A nanobody against a bacterial DUF2007 protein

The target was a small bacterial protein containing a DUF2007 domain, and the sequence used may be just one domain of it. Its site combined strand residues, helical faces and the end of the chain.

Target sequence: MDNREVMLIDSIDKAKKDRLEKLLLKNNISYFERSKGDHGFFSKSSNRKYSIYVHIDSLERAKSILEEM

Starting nanobody: QVQLQESGGGLVQAGGSLRLSCAASGRTLFLQVMGWFRQAPGKEREFVATINVNSGSAYYTDSVKGRFTISRDNAKNTVYLQMNSLKPDDTAVYYCAANYVYSGAGPGDENYRYWGQGTQVTVSS

The predicted pose of the binder on its target:
């Protein structure tokens, strides 16, 4: 399989996710996110964690973005 | 891009405790993993412990399980290694290591791009 998406980063909160997605879009890198977690039974705040995936051909460019911040 | 500074090493008697610290500075926003390795004179550097700084999940080499605890203070970009029940065999230079690695990173040192200068831990018998 020559064309697949791979995980760039795991288990980040919404603030980091939003920041990273802006950077990926600014650099013309396509991505998708997965999310998991509860909205906390006794809390209004979300406990969701996010993982960001990119195409394998974009992985090294995307890693460079992580290193710049 | 990331600088790591260890502290907390020293001389301690067998059975004693030390807490090592590693402060990360520079471009730390998207660091995912930090960990500890150690190297005794004449031996290969070996993995000790690692923590996913986002999830808090930790992994340890077998010889330190139950004695060492890795933890992180997110506000300070610092990880700690609490070392209890120290043995002379724990004597080594301890190195902090870090990377922007995602899931699937193993304990091998090839998974860590950034390294500190090391801190000496000496456990006397």
């Amino acid at each position: 399989m020559d064309n697949r998406e791979v995980m760039l980063i795991d288990s980040i909160d919404k603030a980091k996710k939003d920041r990273l997605e802006k950077l990926l879009l600014k650099n013309n890198i396509s991505y998708f996110e997965r999310s998991k977690g509860d909205h906390g039974f006794f809390s209004k705040s979300s406990n969701r964690k996010y993982s960001i995936y990119v195409h394998i051909d974009s992985l090294e460019r995307a890693k460079s973005i992580l290193e710049e911040m | 891009q990331v600088q790591l500074q260890e502290s907390g090493g020293g001389l301690v008697q067998a059975g004693g405790s030390l807490r090592l610290s590693c402060a990360a500075s520079g471009r730390t926003l998207f660091l995912q993993v930090m960990g500890w390795f150690r190297q005794a004179p004449g031996k290969e550097r070996e993995f000790v412990a690692t923590i996913n700084v986002n999830s808090g999940s930790a992994y340890y080499t077998d010889s330190v399980k139950g004695r060492f605890t890795i933890s992180r203070d997110n506000a300070k970009n610092t990880v700690y290694l609490q070392m209890n029940s120290l043995k002379p065999d724990d004597t080594a230079v301890y190195y902090c290591a870090a990377n922007y690695v995602y899931s699937g990173a193993g304990p091998g040192d090839e998974n860590y791009r950034y390294w500190g200068q090391g801190t000496q831990v000496t456990v006397s018998s």

Numbering runs sequentially along each chain, without an antibody scheme. All structures and binding changes were computed from modelled interfaces, and none was measured.

At the start, the nanobody's CDR1 loop placed Arg27, Leu29, Phe30 and Gln32 against the target. Asn54 of CDR2 met the target's Asp10, Ser11 and Lys16, while Tyr100 and Arg113 of CDR3 met its Glu67. Each mutant was compared with the parent sequence, meaning the best design up to that point.

With serine in place of Gln32, predicted affinity fell. The glutamine had rested against the target's Ile9, and the mutant could not be placed with confidence. Serine may be too short to reach that strand.

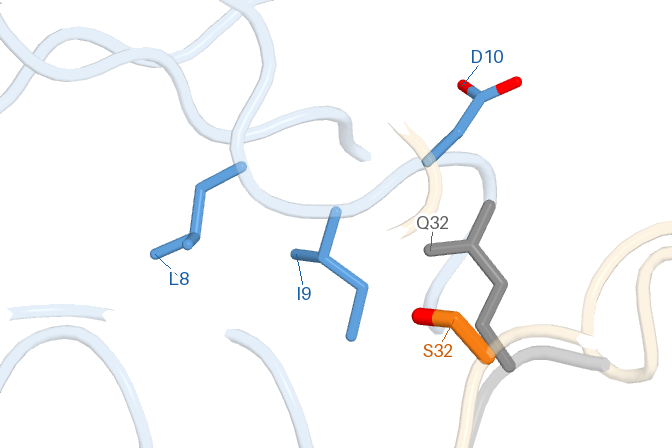
Serine in place of Gln32 near target Leu8, Ile9 and Asp10, with the old side chain gray, the new one orange and target residues blue. These views use one predicted model apiece and draw its polar contacts as dashes; the description keeps to bonds found in a majority of the models.

Leucine in place of both Phe30 and CDR3's Tyr102 was predicted to be damaging. Phe30 had sat among the target's Ile9, Lys16, Leu20, Leu66 and Met69, a largely hydrophobic patch, whereas Tyr102 had no consistent contact. No reliable complex emerged, and the two effects could not be separated.

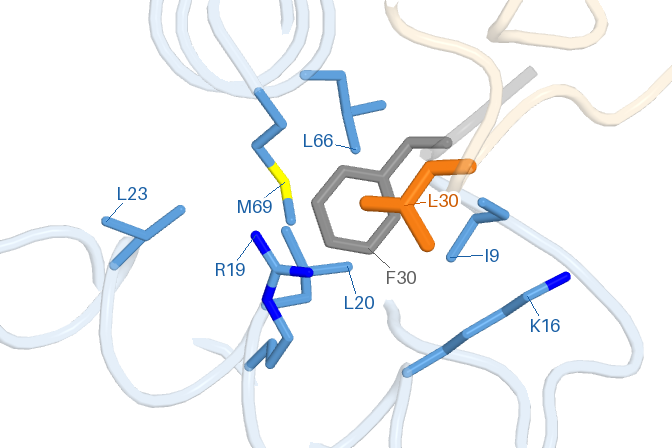
Leucine in place of Phe30, with target Ile9, Lys16, Leu20, Leu66 and Met69.

The mutant with histidine in place of Leu29 was expected to be a weaker binder. Leucine had lain against the target's Lys16 and Met69, hydrogen bonding to both through its backbone. The mutant's position was uncertain, but a small polar ring may be a poor partner for methionine and the carbon chain of lysine.

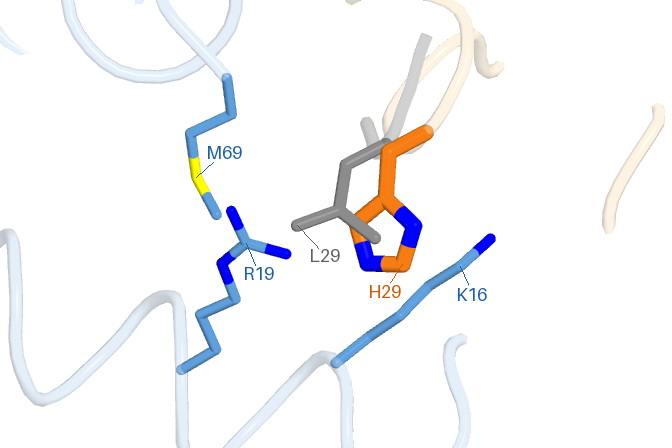
Histidine in place of Leu29, with target Lys16, Arg19 and Met69.

Isoleucine in place of Phe30 was computed to be unfavorable, and left no dependable binding geometry. Isoleucine is hydrophobic too, but it is smaller and branches near the backbone, so it probably could not cover the target's patch as the ring had.

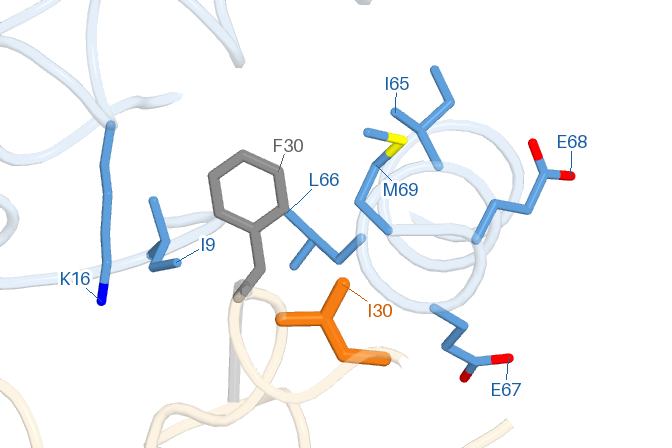
Isoleucine in place of Phe30, laid onto the parent's pose, with target Ile9, Lys16, Leu66 and Met69.

Arginine in place of Tyr100, together with lysine in place of Ser103, lowered predicted affinity. Tyr100 had leaned on the target's Leu66 and Glu67, while Ser103 had no regular partner. Positive charge might seem suited to a nearby glutamate, yet no convincing complex formed. Losing the ring could have mattered, though neither mutation was tested alone.

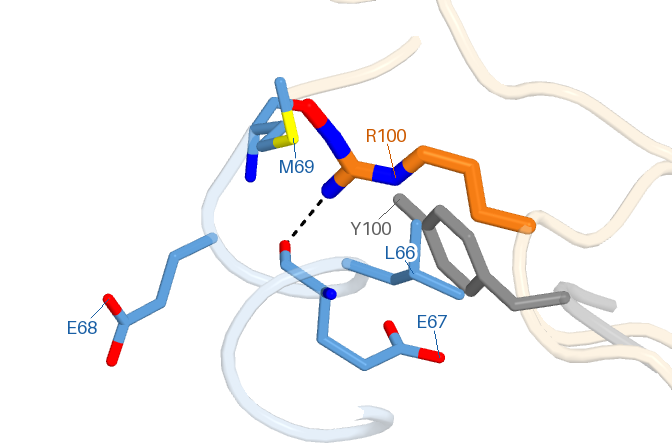
Arginine in place of Tyr100, with target Leu66, Glu67, Glu68 and Met69.

Combining serine in place of Gln32 with isoleucine in place of Tyr102 was predicted to be damaging. The placement was again unresolved. Because Ser32 had already done this alone, the mutant said little about position 102.

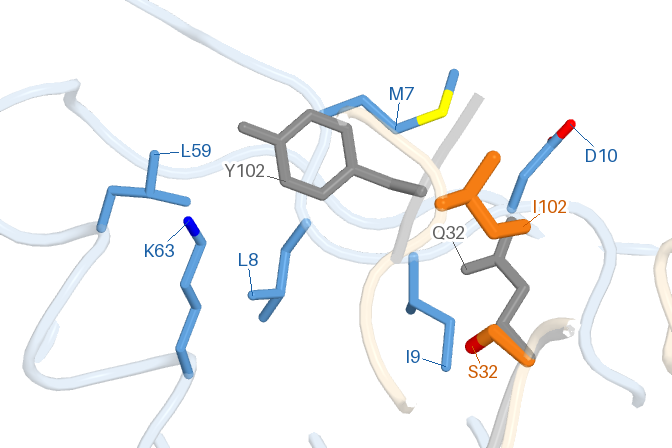
Serine in place of Gln32 and isoleucine in place of Tyr102, with target Met7, Leu8, Ile9 and Asp10.

With tryptophan in place of Val101, in CDR3, predicted affinity rose. Valine had made no lasting contact, but the large indole reached the target's Leu8, Lys63 and Glu67, plausibly bridging strand and helix. The nanobody's Tyr102 gained a backbone hydrogen bond to target Leu8, Tyr114 gained a hydrogen bond to target Glu67, and Phe30 touched target Arg19. Hydrogen bonds were lost from Leu29 to target Met69 and from Asn54 to target Asp10 and Lys16. This mutant became the parent sequence.

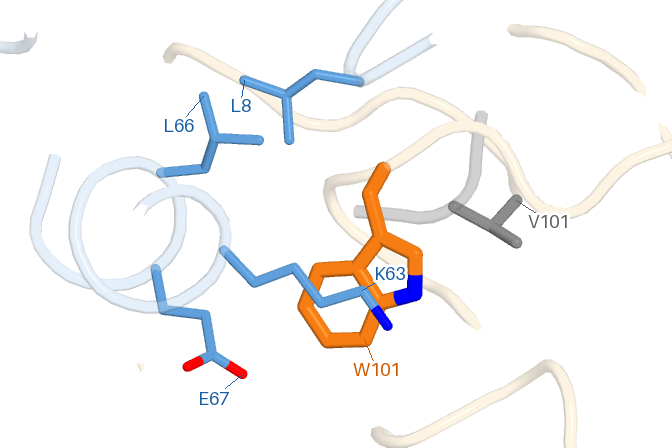
Tryptophan in place of Val101, with target Leu8, Lys63, Leu66 and Glu67.

Tyrosine in place of Leu29 was computed to be favorable. It kept the backbone hydrogen bond to the target's Lys16 and the contacts with Lys16 and Met69, and it added Arg19. Next door, Phe30 now reached target Leu23. A ring larger than histidine's may lie better along these long side chains. Tyr29 joined Trp101 in the parent sequence.

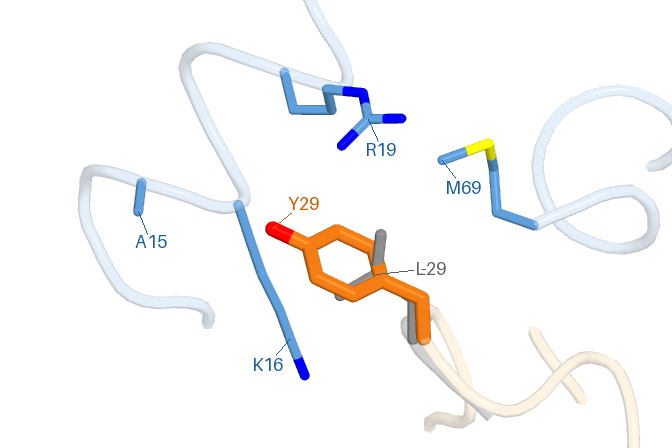
Tyrosine in place of Leu29, with target Ala15, Lys16, Arg19 and Met69.

Leucine in place of Phe30, now on its own, made predicted affinity fall sharply. Leucine touched the target's Ile9, Lys16 and Met69 but gave up Leu20, Leu23 and Leu66, and the nanobody's Arg113 lost a salt bridge the parent had made with target Glu60. The smaller side chain apparently left the three target leucines uncovered.

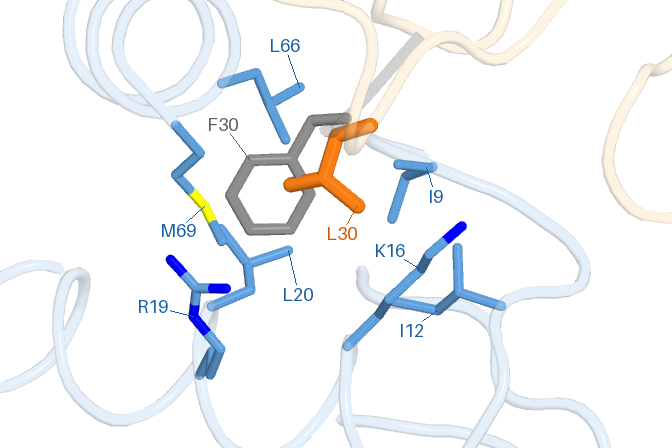
Leucine in place of Phe30, with target Ile9, Lys16, Leu20, Leu66 and Met69.

Leucine in place of Tyr29, with phenylalanine in place of Tyr100, was expected to give a weaker binder. Phe100 kept the contacts with the target's Leu66 and Glu67, but Leu29 lost target Arg19. Phe30 also lost target Leu23, and Arg113 lost target Glu60. Undoing the gain at position 29 could account for the result, leaving the value of Tyr100's hydroxyl unknown.

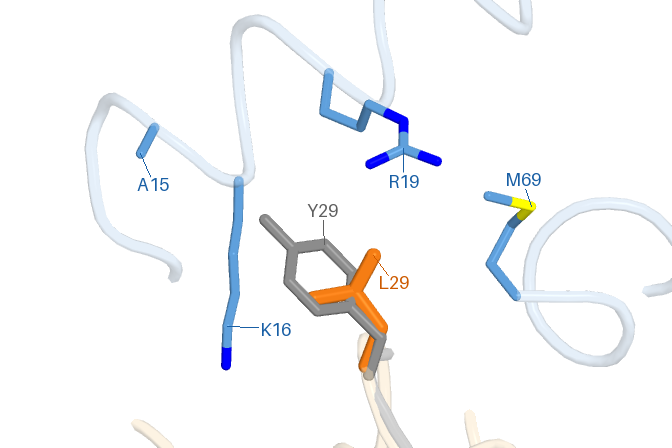
Leucine in place of Tyr29, with target Ala15, Lys16, Arg19 and Met69.

In this parent, isoleucine in place of Phe30 was predicted to be severely damaging. The ring had contacted the target's Ile9, Leu20, Leu23, Leu66 and Met69, and without it no trustworthy arrangement was found. Both aliphatic replacements suggested that this patch needed size and shape as well as hydrophobicity.

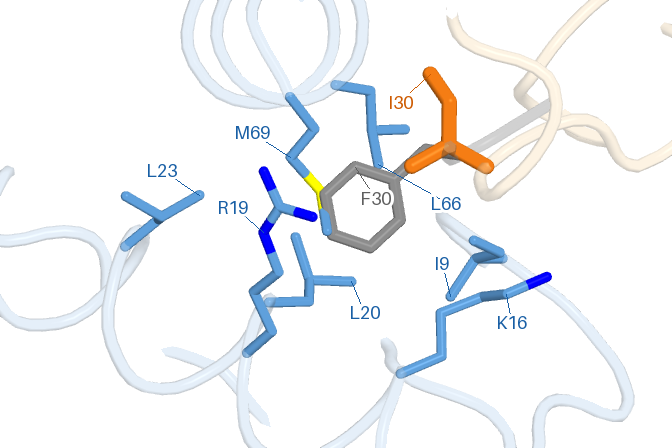
Isoleucine in place of Phe30, with target Ile9, Leu20, Leu23, Leu66 and Met69.

Serine in place of Arg27, with asparagine in place of Val33, was predicted to be advantageous. Arginine had hydrogen bonded to the backbone of the target's Glu68 and touched Glu68 and Met69. Serine bonded to the backbone of Glu67 instead and still touched Met69, while the nanobody's Asn54 regained its bond to target Lys16. Position 33 made no persistent contact with either side chain. A short hydrogen bond donor may suit the helix end, or Asn33 may have influenced the loop, so neither could be credited alone. Both were carried forward.

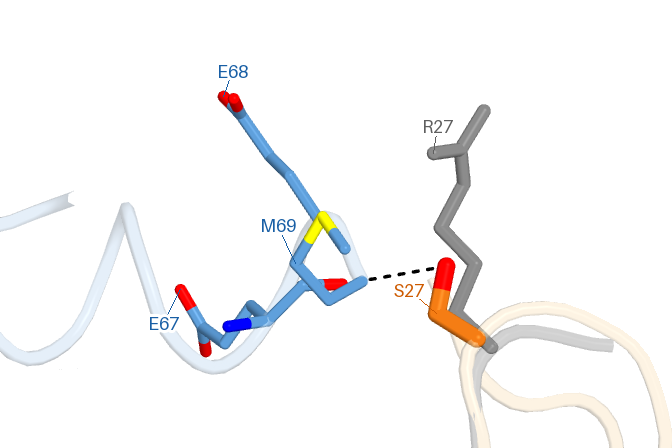
Serine in place of Arg27, with target Glu67, Glu68 and Met69.

Predicted affinity fell with leucine in place of Tyr29 and tyrosine in place of Trp101. Here Leu29 kept all of the tyrosine's contacts, while Tyr101 retained the target's Lys63 and Glu67, touched Leu8 and added a hydrogen bond to Glu67. These local contacts did not explain the fall. Elsewhere, Asn54 lost its bond to target Lys16 and Arg113 its bridge to target Glu60, although Arg113 also escaped the like charge of target Lys63.

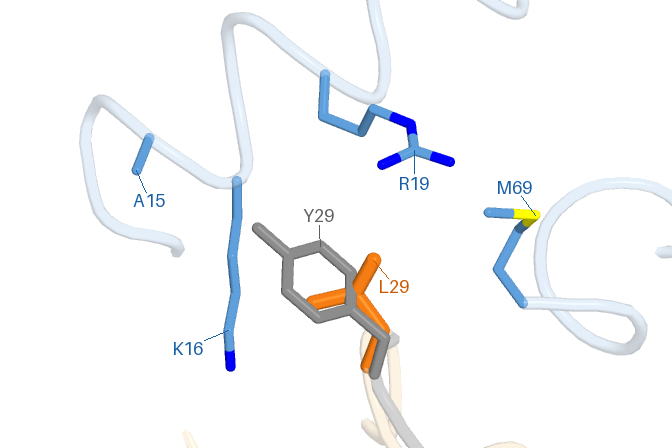
Leucine in place of Tyr29, with target Ala15, Lys16, Arg19 and Met69.

Glutamate in place of Asp109, in CDR3, was predicted to be tolerated, with essentially no change. Neither side chain engaged the target consistently, and the charge was conserved. The parent sequence kept aspartate.

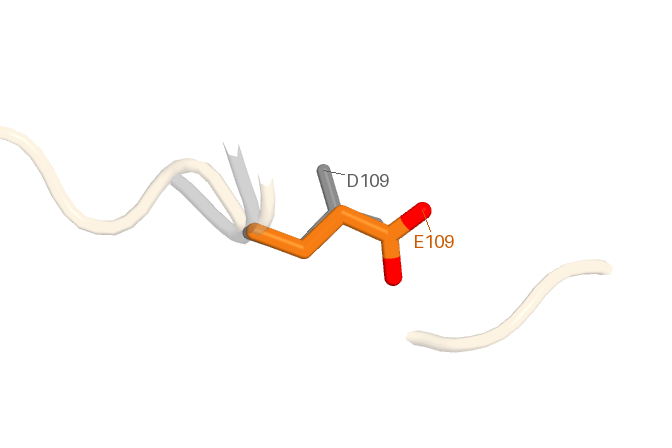
Glutamate in place of Asp109, with no target residue near enough to draw.

The mutant with leucine in place of Tyr102 was expected to be a much weaker binder. Tyrosine had lain against the target's Met7 while its backbone bonded to that of Leu8. Leucine only grazed both, and the nanobody's Gln32 lost contact with target Asp10. The ring may have held the loop against the strand, showing how a backbone bond can depend on a side chain.

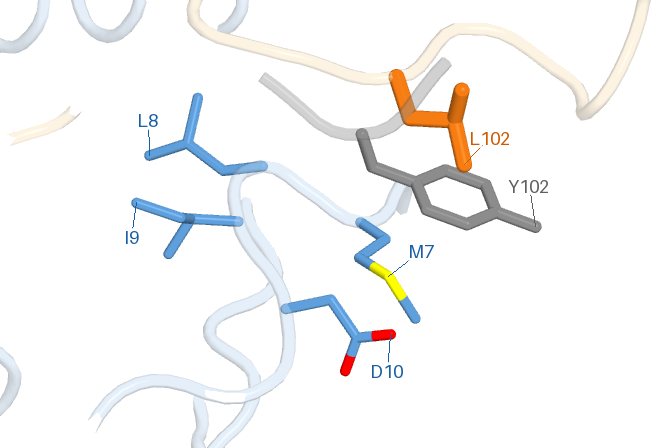
Leucine in place of Tyr102, with target Met7, Leu8, Ile9 and Asp10.

Lysine in place of Trp101 was computed to be unfavorable. It left the target's Lys63 and Glu67 for Met7, Leu8 and Ile9. Tyr102 lost its backbone bond to target Leu8, and Arg113 was no longer near target Glu60 or Lys63, although Asn54 picked up target Ile12. A flexible, charged chain probably could not replace the indole's broad face against the helix.

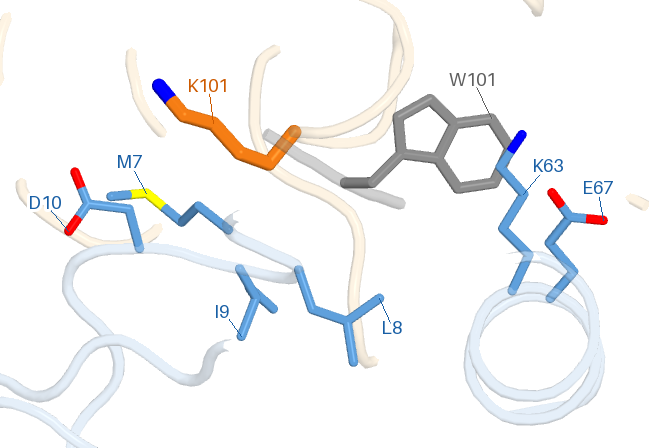
Lysine in place of Trp101, with target Met7, Leu8, Ile9, Lys63 and Glu67.

The best design overall carried Ser27, Tyr29, Asn33 and Trp101. Its interface was modelled with confidence, and it was expected to be a far stronger binder than the starting nanobody.

Final nanobody: QVQLQESGGGLVQAGGSLRLSCAASGSTYFLQNMGWFRQAPGKEREFVATINVNSGSAYYTDSVKGRFTISRDNAKNTVYLQMNSLKPDDTAVYYCAANYWYSGAGPGDENYRYWGQGTQVTVSS

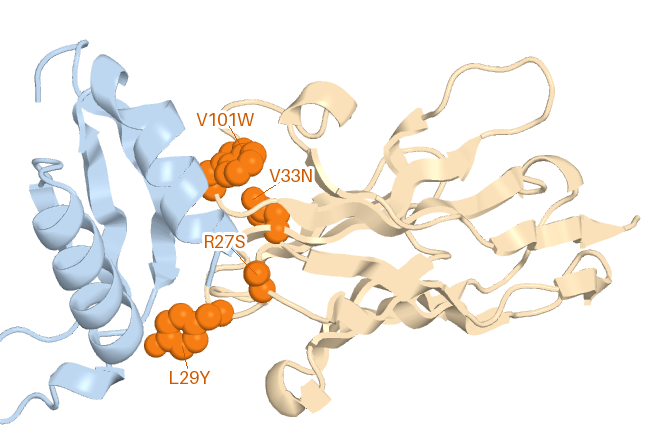
The final complex, with the target pale blue, the nanobody pale orange and the mutated side chains as orange spheres.

For this target, the predictions favored large aromatic side chains at several positions. Phe30 covered the target's hydrophobic patch around Leu20, Leu23, Leu66 and Met69, and Tyr29 lay along target Lys16 and Arg19. Trp101 met target Lys63 and Glu67, while Tyr102 held the target strand at Met7 and Leu8. Tyr100 covered target Leu66 and Glu67, though it was never changed alone.

Around these rings, the favored design had polar partners: Gln32 for the backbone of target Asp10, Asn54 for target Lys16, Arg113 for target Glu60 and Glu67, and Tyr114 for target Glu67. Ser27 and Asn33 were supported only as a pair. The predictions argued against leucine or isoleucine at nanobody position 30, leucine at 102, histidine at 29, lysine at 101 and shortening Gln32 to serine.